Researcher: The target is a ferredoxin from Ignavibacteria, with this sequence: MTMIITEDCINCGACAVECPTEAIYGPGESWVENGKSLTPLSNEHFYLVTEICNECSGFKKIKCIKICPMDAIKKI

The starting design is a 78-residue minibinder: GFLAGLSPEDRENLREFAEELAEIVRNVENAEELAQKARELVDKYGNVSPPARALIRMMASNIVRTFERKLRRRRRRQ

Modelled complex:
């Protein structure tokens, strides 16, 4: 399953703060894998890096989905 | 990433801020009310480190700029 943040995102950043593996980055923010800076997945809104996300393993709920006030985070 | 360089205390403060901010977004009726309540919330967290304060200000500023265009999408979820 792939987790994405849609265009409904209001750019509040709450999901990034809640994410236990820090898989969510701000618009235009580069992300890092194995010490290498990689191109942001979106310049328009917060985005989720599935390679870093563990779908909140060890918790009873997916924290980013729970906190988002716009219901902008979906599984596809 | 988004929280890079923040202490555990700053991260805890940001979690509390984020929960309150999301609740404000869910409940306000318009952008003016959002701006007022977001500003009050930022002031409540005035005793955090400079980098945490910068993040809090950015989070509040971002939502005020975009809220009016997206208010109807929030309500469609109900």
């Amino acid at each position: 399953m792939t987790m994405i943040i849609t265009e409904d995102c209001i750019n509040c950043g709450a999901c990034a703060v809640e994410c236990p593996t820090e898989a969510i980055y701000g618009p235009g923010e580069s992300w890092v894998e194995n010490g290498k800076s990689l191109t942001p997945l979106s310049n328009e809104h917060f985005y989720l890096v599935t390679e870093i996300c563990n779908e909140c393993s060890g918790f009873k709920k997916i924290k980013c989905i729970k906190i988002c006030p716009m219901d902008a985070i979906k599984k596809i | 990433g988004f929280l890079a360089g923040l202490s555990p205390e700053d991260r805890e403060n940001l979690r509390e801020f984020a929960e309150e901010l999301a609740e404000i977004v869910r409940n306000v009726e318009n952008a003016e009310e959002l701006a007022q309540k977001a500003r009050e919330l930022v002031d409540k967290y005035g005793n955090v480190s400079p980098p945490a304060r910068a993040l809090i200000r950015m989070m509040a500023s971002n939502i005020v700029r975009t809220f009016e265009r997206k208010l109807r999408r929030r309500r469609r979820r109900q």

How does it sit?

Modeller: The structures and binding effects here all come from computation, not measurement. The binder's opening loop and helix 1 cover target V17, and helix 1 continues to target P69. Helix 3 follows the target loop from E7 to G13.

Researcher: Mutations are on the binder, so what does F2Y do? F2, in the opening loop, touches target G13, A16, V17 and F46.

Modeller: Predicted affinity decreases. Tyrosine keeps target A16 and F46 but leaves G13 and V17. Its hydroxyl may suit this nonpolar patch poorly.

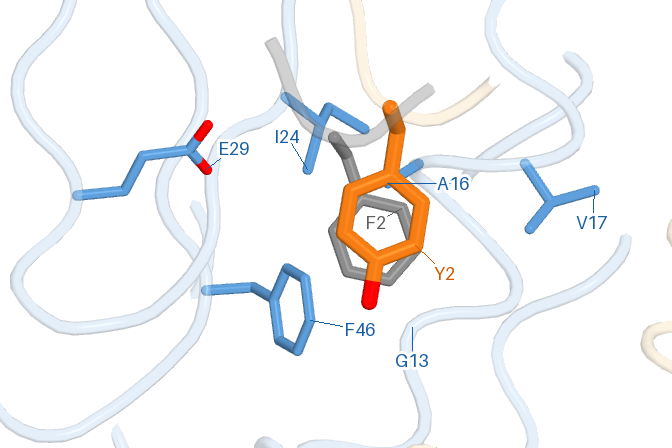
F2Y near target G13, A16, V17 and F46, with the old side chain gray, the new one orange and target residues blue. The close-ups each come from a single predicted structure, whose polar contacts are dashed; the text counts only contacts that most of the models share.

Researcher: And K70Y? This helix 3 lysine hydrogen-bonds to the backbone of target E7 and C9.

Modeller: The modelled interaction gets weaker. Tyrosine lies against target M70, which probably cannot make up for the lysine's lost bonds.

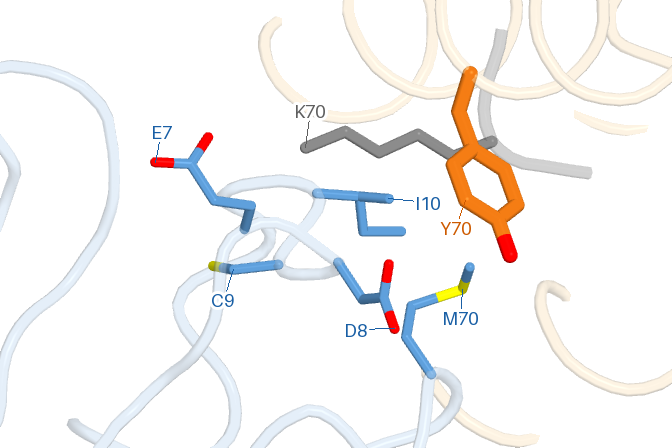
K70Y with target E7, C9 and M70.

Researcher: R77, near the end of helix 3, has no lasting contact with the target. What about R77H?

Modeller: It is predicted to be tolerated, with no real change. Histidine also stays clear of the target, and the mutation is not kept.

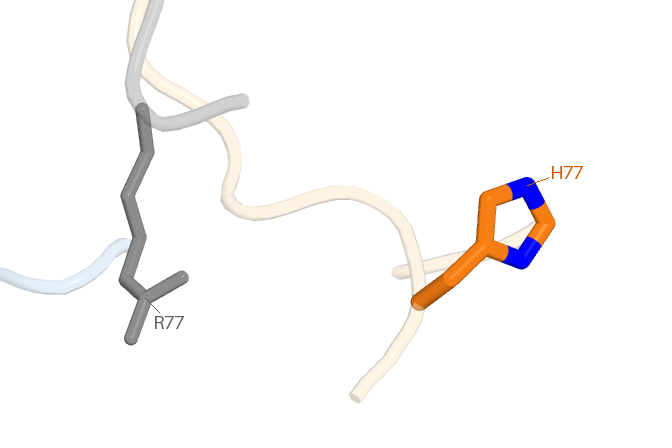
R77H, with the old binder overlaid on the new pose and no target residue close enough to draw.

Researcher: In helix 1, R26 touches target P69 and hydrogen-bonds to the backbone of target K66 and I67. What follows from R26E?

Modeller: It is predicted to weaken binding. The P69 contact survives but the bonds go, presumably because glutamate cannot donate to backbone carbonyls as arginine does.

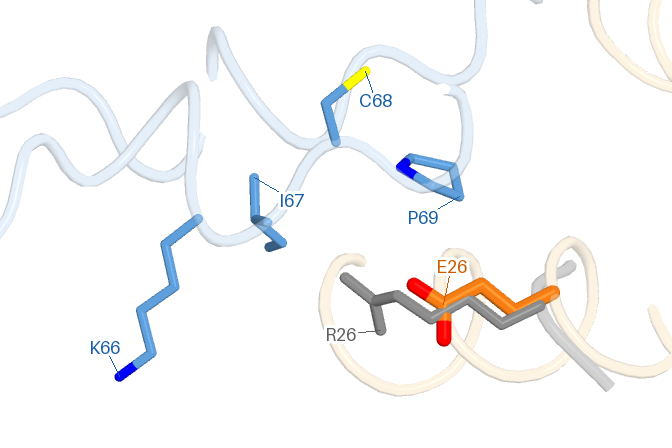
R26E with target K66, I67 and P69.

Researcher: Its neighbour V25 also rests on target P69. How does V25W fare?

Modeller: It scores far below the running best. Tryptophan meets target I10 instead, and the binder moves. New salt bridges form, but binder F2 and A18 lose target V17. The ring seems too bulky for the original fit.

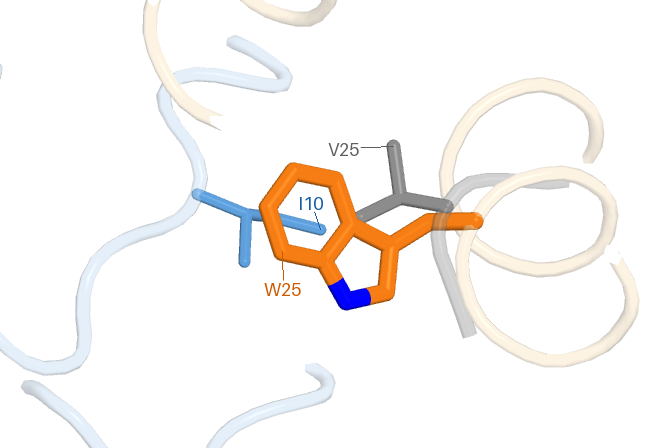
V25W with target I10, the old binder overlaid on the new pose.

Researcher: Take G1F, R26Y and M59I together. G1 grazes target Y25 and E29, R26 makes those backbone bonds, and M59 in helix 3 covers target C12, G13 and V17.

Modeller: Predicted affinity decreases sharply. F1 settles against target Y25, but Y26 only brushes target P69, and I59 keeps just target C12. Lost bonds and reduced coverage could both matter, though no mutation is isolated.

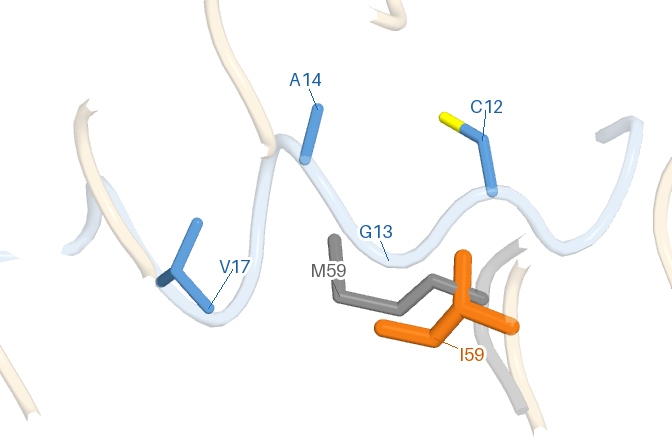
M59I with target C12, G13 and V17.

Researcher: What about E19S, N62F and R77P? E19 in helix 1 sits near the similarly charged target E18, N62 in helix 3 hydrogen-bonds to target N11's backbone, and R77 is free.

Modeller: The variant is predicted to be damaging. Serine removes the charge clash, but F62 loses the bond and merely skims target I10 and N11. P77 stays out of contact, though proline could disturb the helix. Their effects cannot be separated.

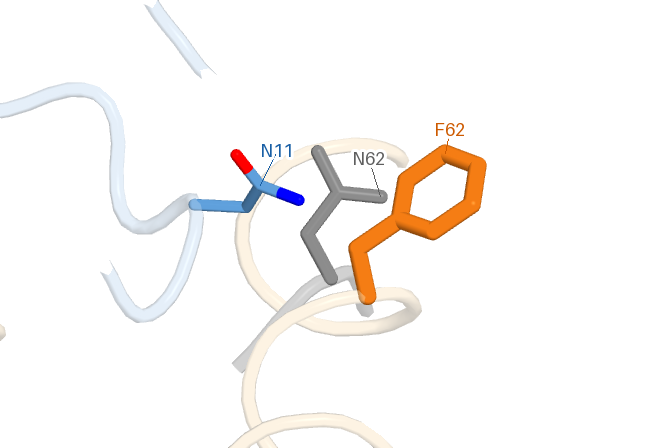
N62F with target N11.

Researcher: Suppose L14I, A18L and K70R come together. In helix 1, L14 touches target V17 and A18 touches target A14 and V17, while K70 bonds to the target's backbone.

Modeller: That scores far below the running best. The binder cannot be placed reliably, so contacts offer no explanation. Crowding by leucine at binder position 18 is only a guess.

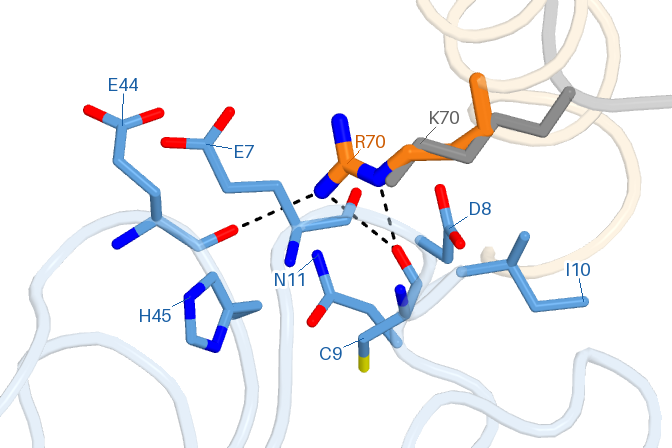
K70R with target E7, D8, C9 and I10.

Researcher: How does K70F compare, replacing the lysine bonded to target E7 and C9?

Modeller: The modelled interaction gets weaker. Phenylalanine reaches target I10 and M70, while binder R74 loses M70. As with tyrosine, ring contacts seem a poor trade for the backbone bonds.

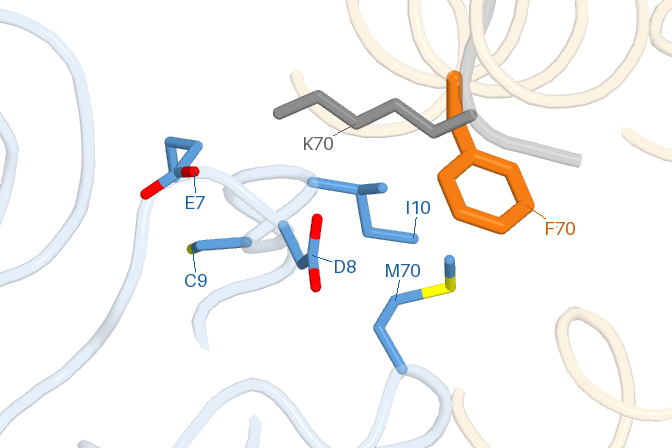
K70F with target E7, C9, I10 and M70.

Researcher: And M59R, where methionine covers target C12, G13 and V17?

Modeller: It is predicted to weaken binding greatly. Arginine leaves those residues for target F46, and binder L14 loses target V17. A charge probably fits badly in this largely nonpolar site.

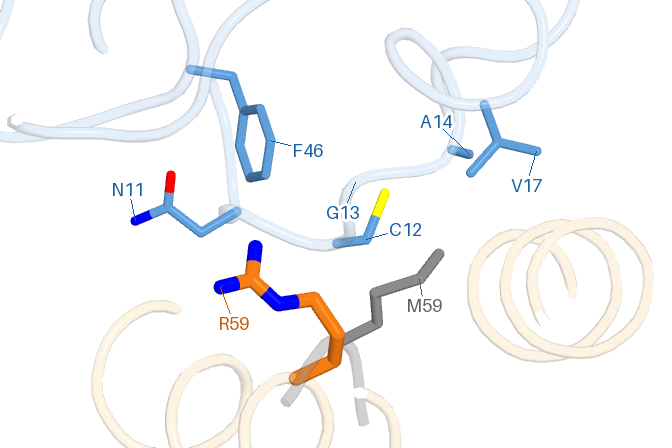
M59R with target C12, G13, V17 and F46.

Researcher: What does R77D do, given that R77 lies clear of the target?

Modeller: Predicted affinity decreases. Aspartate makes no contact either, and binder R74 loses target M70. Direct contacts explain little here. Since histidine is tolerated, the added negative charge may be unwelcome near this acidic target.

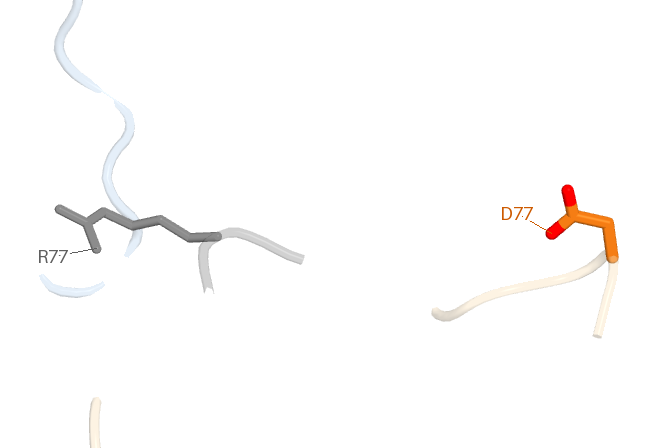
R77D, with the old binder overlaid on the new pose and no target residue within drawing range.

Researcher: L3, in the opening loop, leans on target V17. What happens with L3M?

Modeller: It scores about level with the running best. Methionine, similarly nonpolar, makes the same contact. The starting design remains the running best.

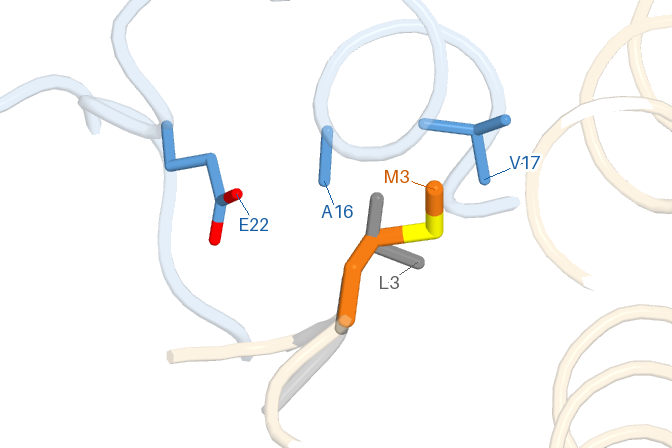
L3M with target A16, V17 and E22.

Researcher: Consider A22L, I63W and F67H. A22 in helix 1 touches target P69. In helix 3, I63 meets target I10 and C12, and F67 meets I10.

Modeller: Together they are predicted to be damaging. L22 adds target I67, W63 spans target C12, A14 and P69, and H67 loses contact. The binder sits differently, with its F2 and A18 off target V17. The combined bulk may be responsible.

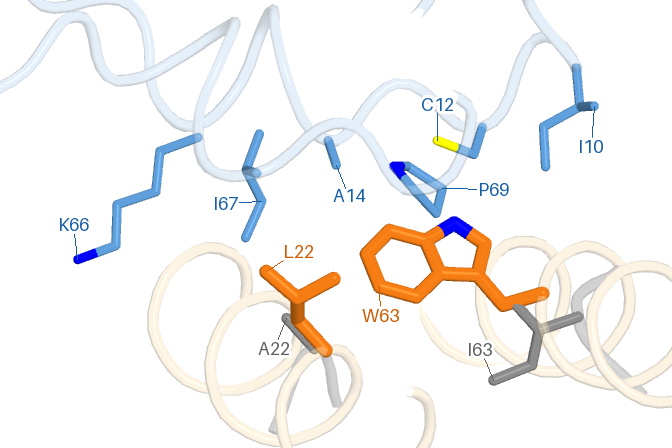
I63W and A22L with target C12, A14, I67 and P69, the old binder overlaid on the new pose.

Researcher: And L3M with A22V and V25I? L3 touches target V17, and the other two touch target P69.

Modeller: The modelled interaction gets stronger, and this variant becomes the running best. M3 keeps target V17. V22 adds target I67 and I25 adds target I10 and C12, both retaining P69. Since L3M alone is neutral, the gain probably comes from modestly larger side chains filling space at 22, 25 or both.

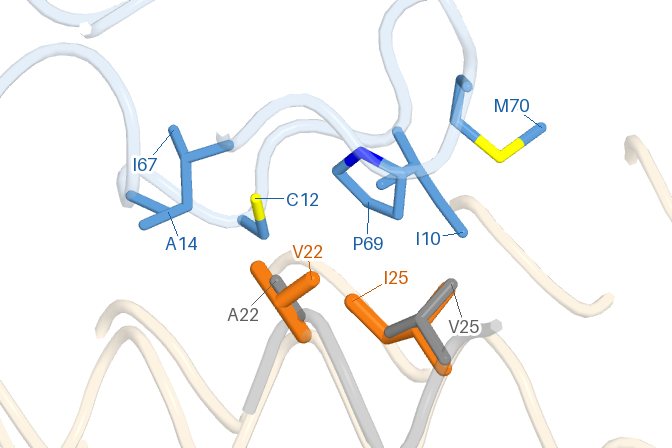
V25I and A22V with target I10, C12, I67 and P69.

Researcher: On that background, what about G1S? The glycine only brushes target Y25 and E29.

Modeller: It is predicted to be advantageous and is carried into the running best. Serine hydrogen-bonds to target E22 and rests against target Y25, which likely helps anchor the opening loop.

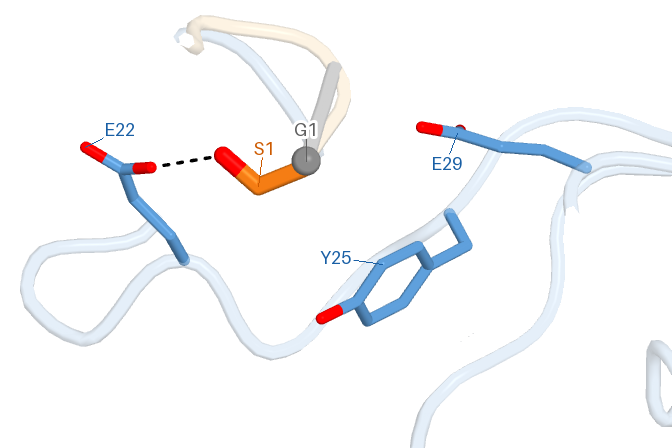
G1S with target E22, Y25 and E29.

Researcher: How do F2Y, E19F and L21M fare together? F2 now touches target A16 and F46, and its backbone bonds to target E29. E19 is near target E18, and L21 in helix 1 grazes target C12.

Modeller: They score far below the running best. Y2 touches target G26, E29 and F46 but loses A16 and the backbone bond. F19 meets target E18 and I67, M21 makes no lasting contact, and binder I25 loses target C12. F2Y may contribute, given its earlier result, but it is not isolated here.

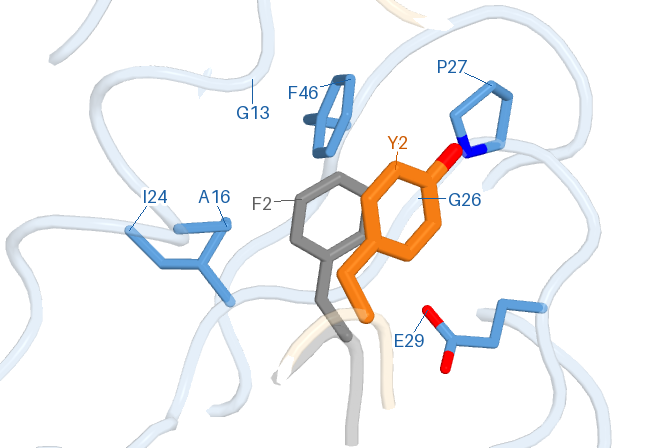
F2Y with target A16, G26, E29 and F46.

Researcher: Which design is best overall?

Modeller: The one carrying G1S, L3M, A22V and V25I. It scores far above the start, with a confidently predicted interface: SFMAGLSPEDRENLREFAEELVEIIRNVENAEELAQKARELVDKYGNVSPPARALIRMMASNIVRTFERKLRRRRRRQ

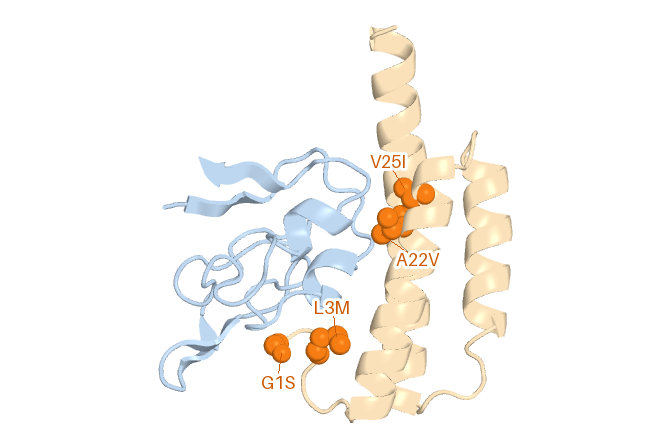
The final complex, with the target pale blue, the binder pale orange and side chains that differ from the start as orange spheres.

Researcher: What does this target want from a binder?

Modeller: The predictions favor a close nonpolar fit bordered by hydrogen bonds. Binder F2 lies against target A16 and F46, while leucine or methionine at 3, L14, A18 and M59 surround target V17. Moderately sized branched side chains, V22 and I25, cover target P69 and nearby residues, with binder I63 on target C12. At the edges, they favor serine at 1 for target E22, which binder R11 also pairs with, and the donors R26 and K70 for the target's backbone.

They disfavor tyrosine at binder position 2, tryptophan at 25, glutamate at 26, arginine at 59, aromatic rings at 70 and aspartate at 77. Added contacts tend not to pay when they come with a displaced binder or lost backbone bonds.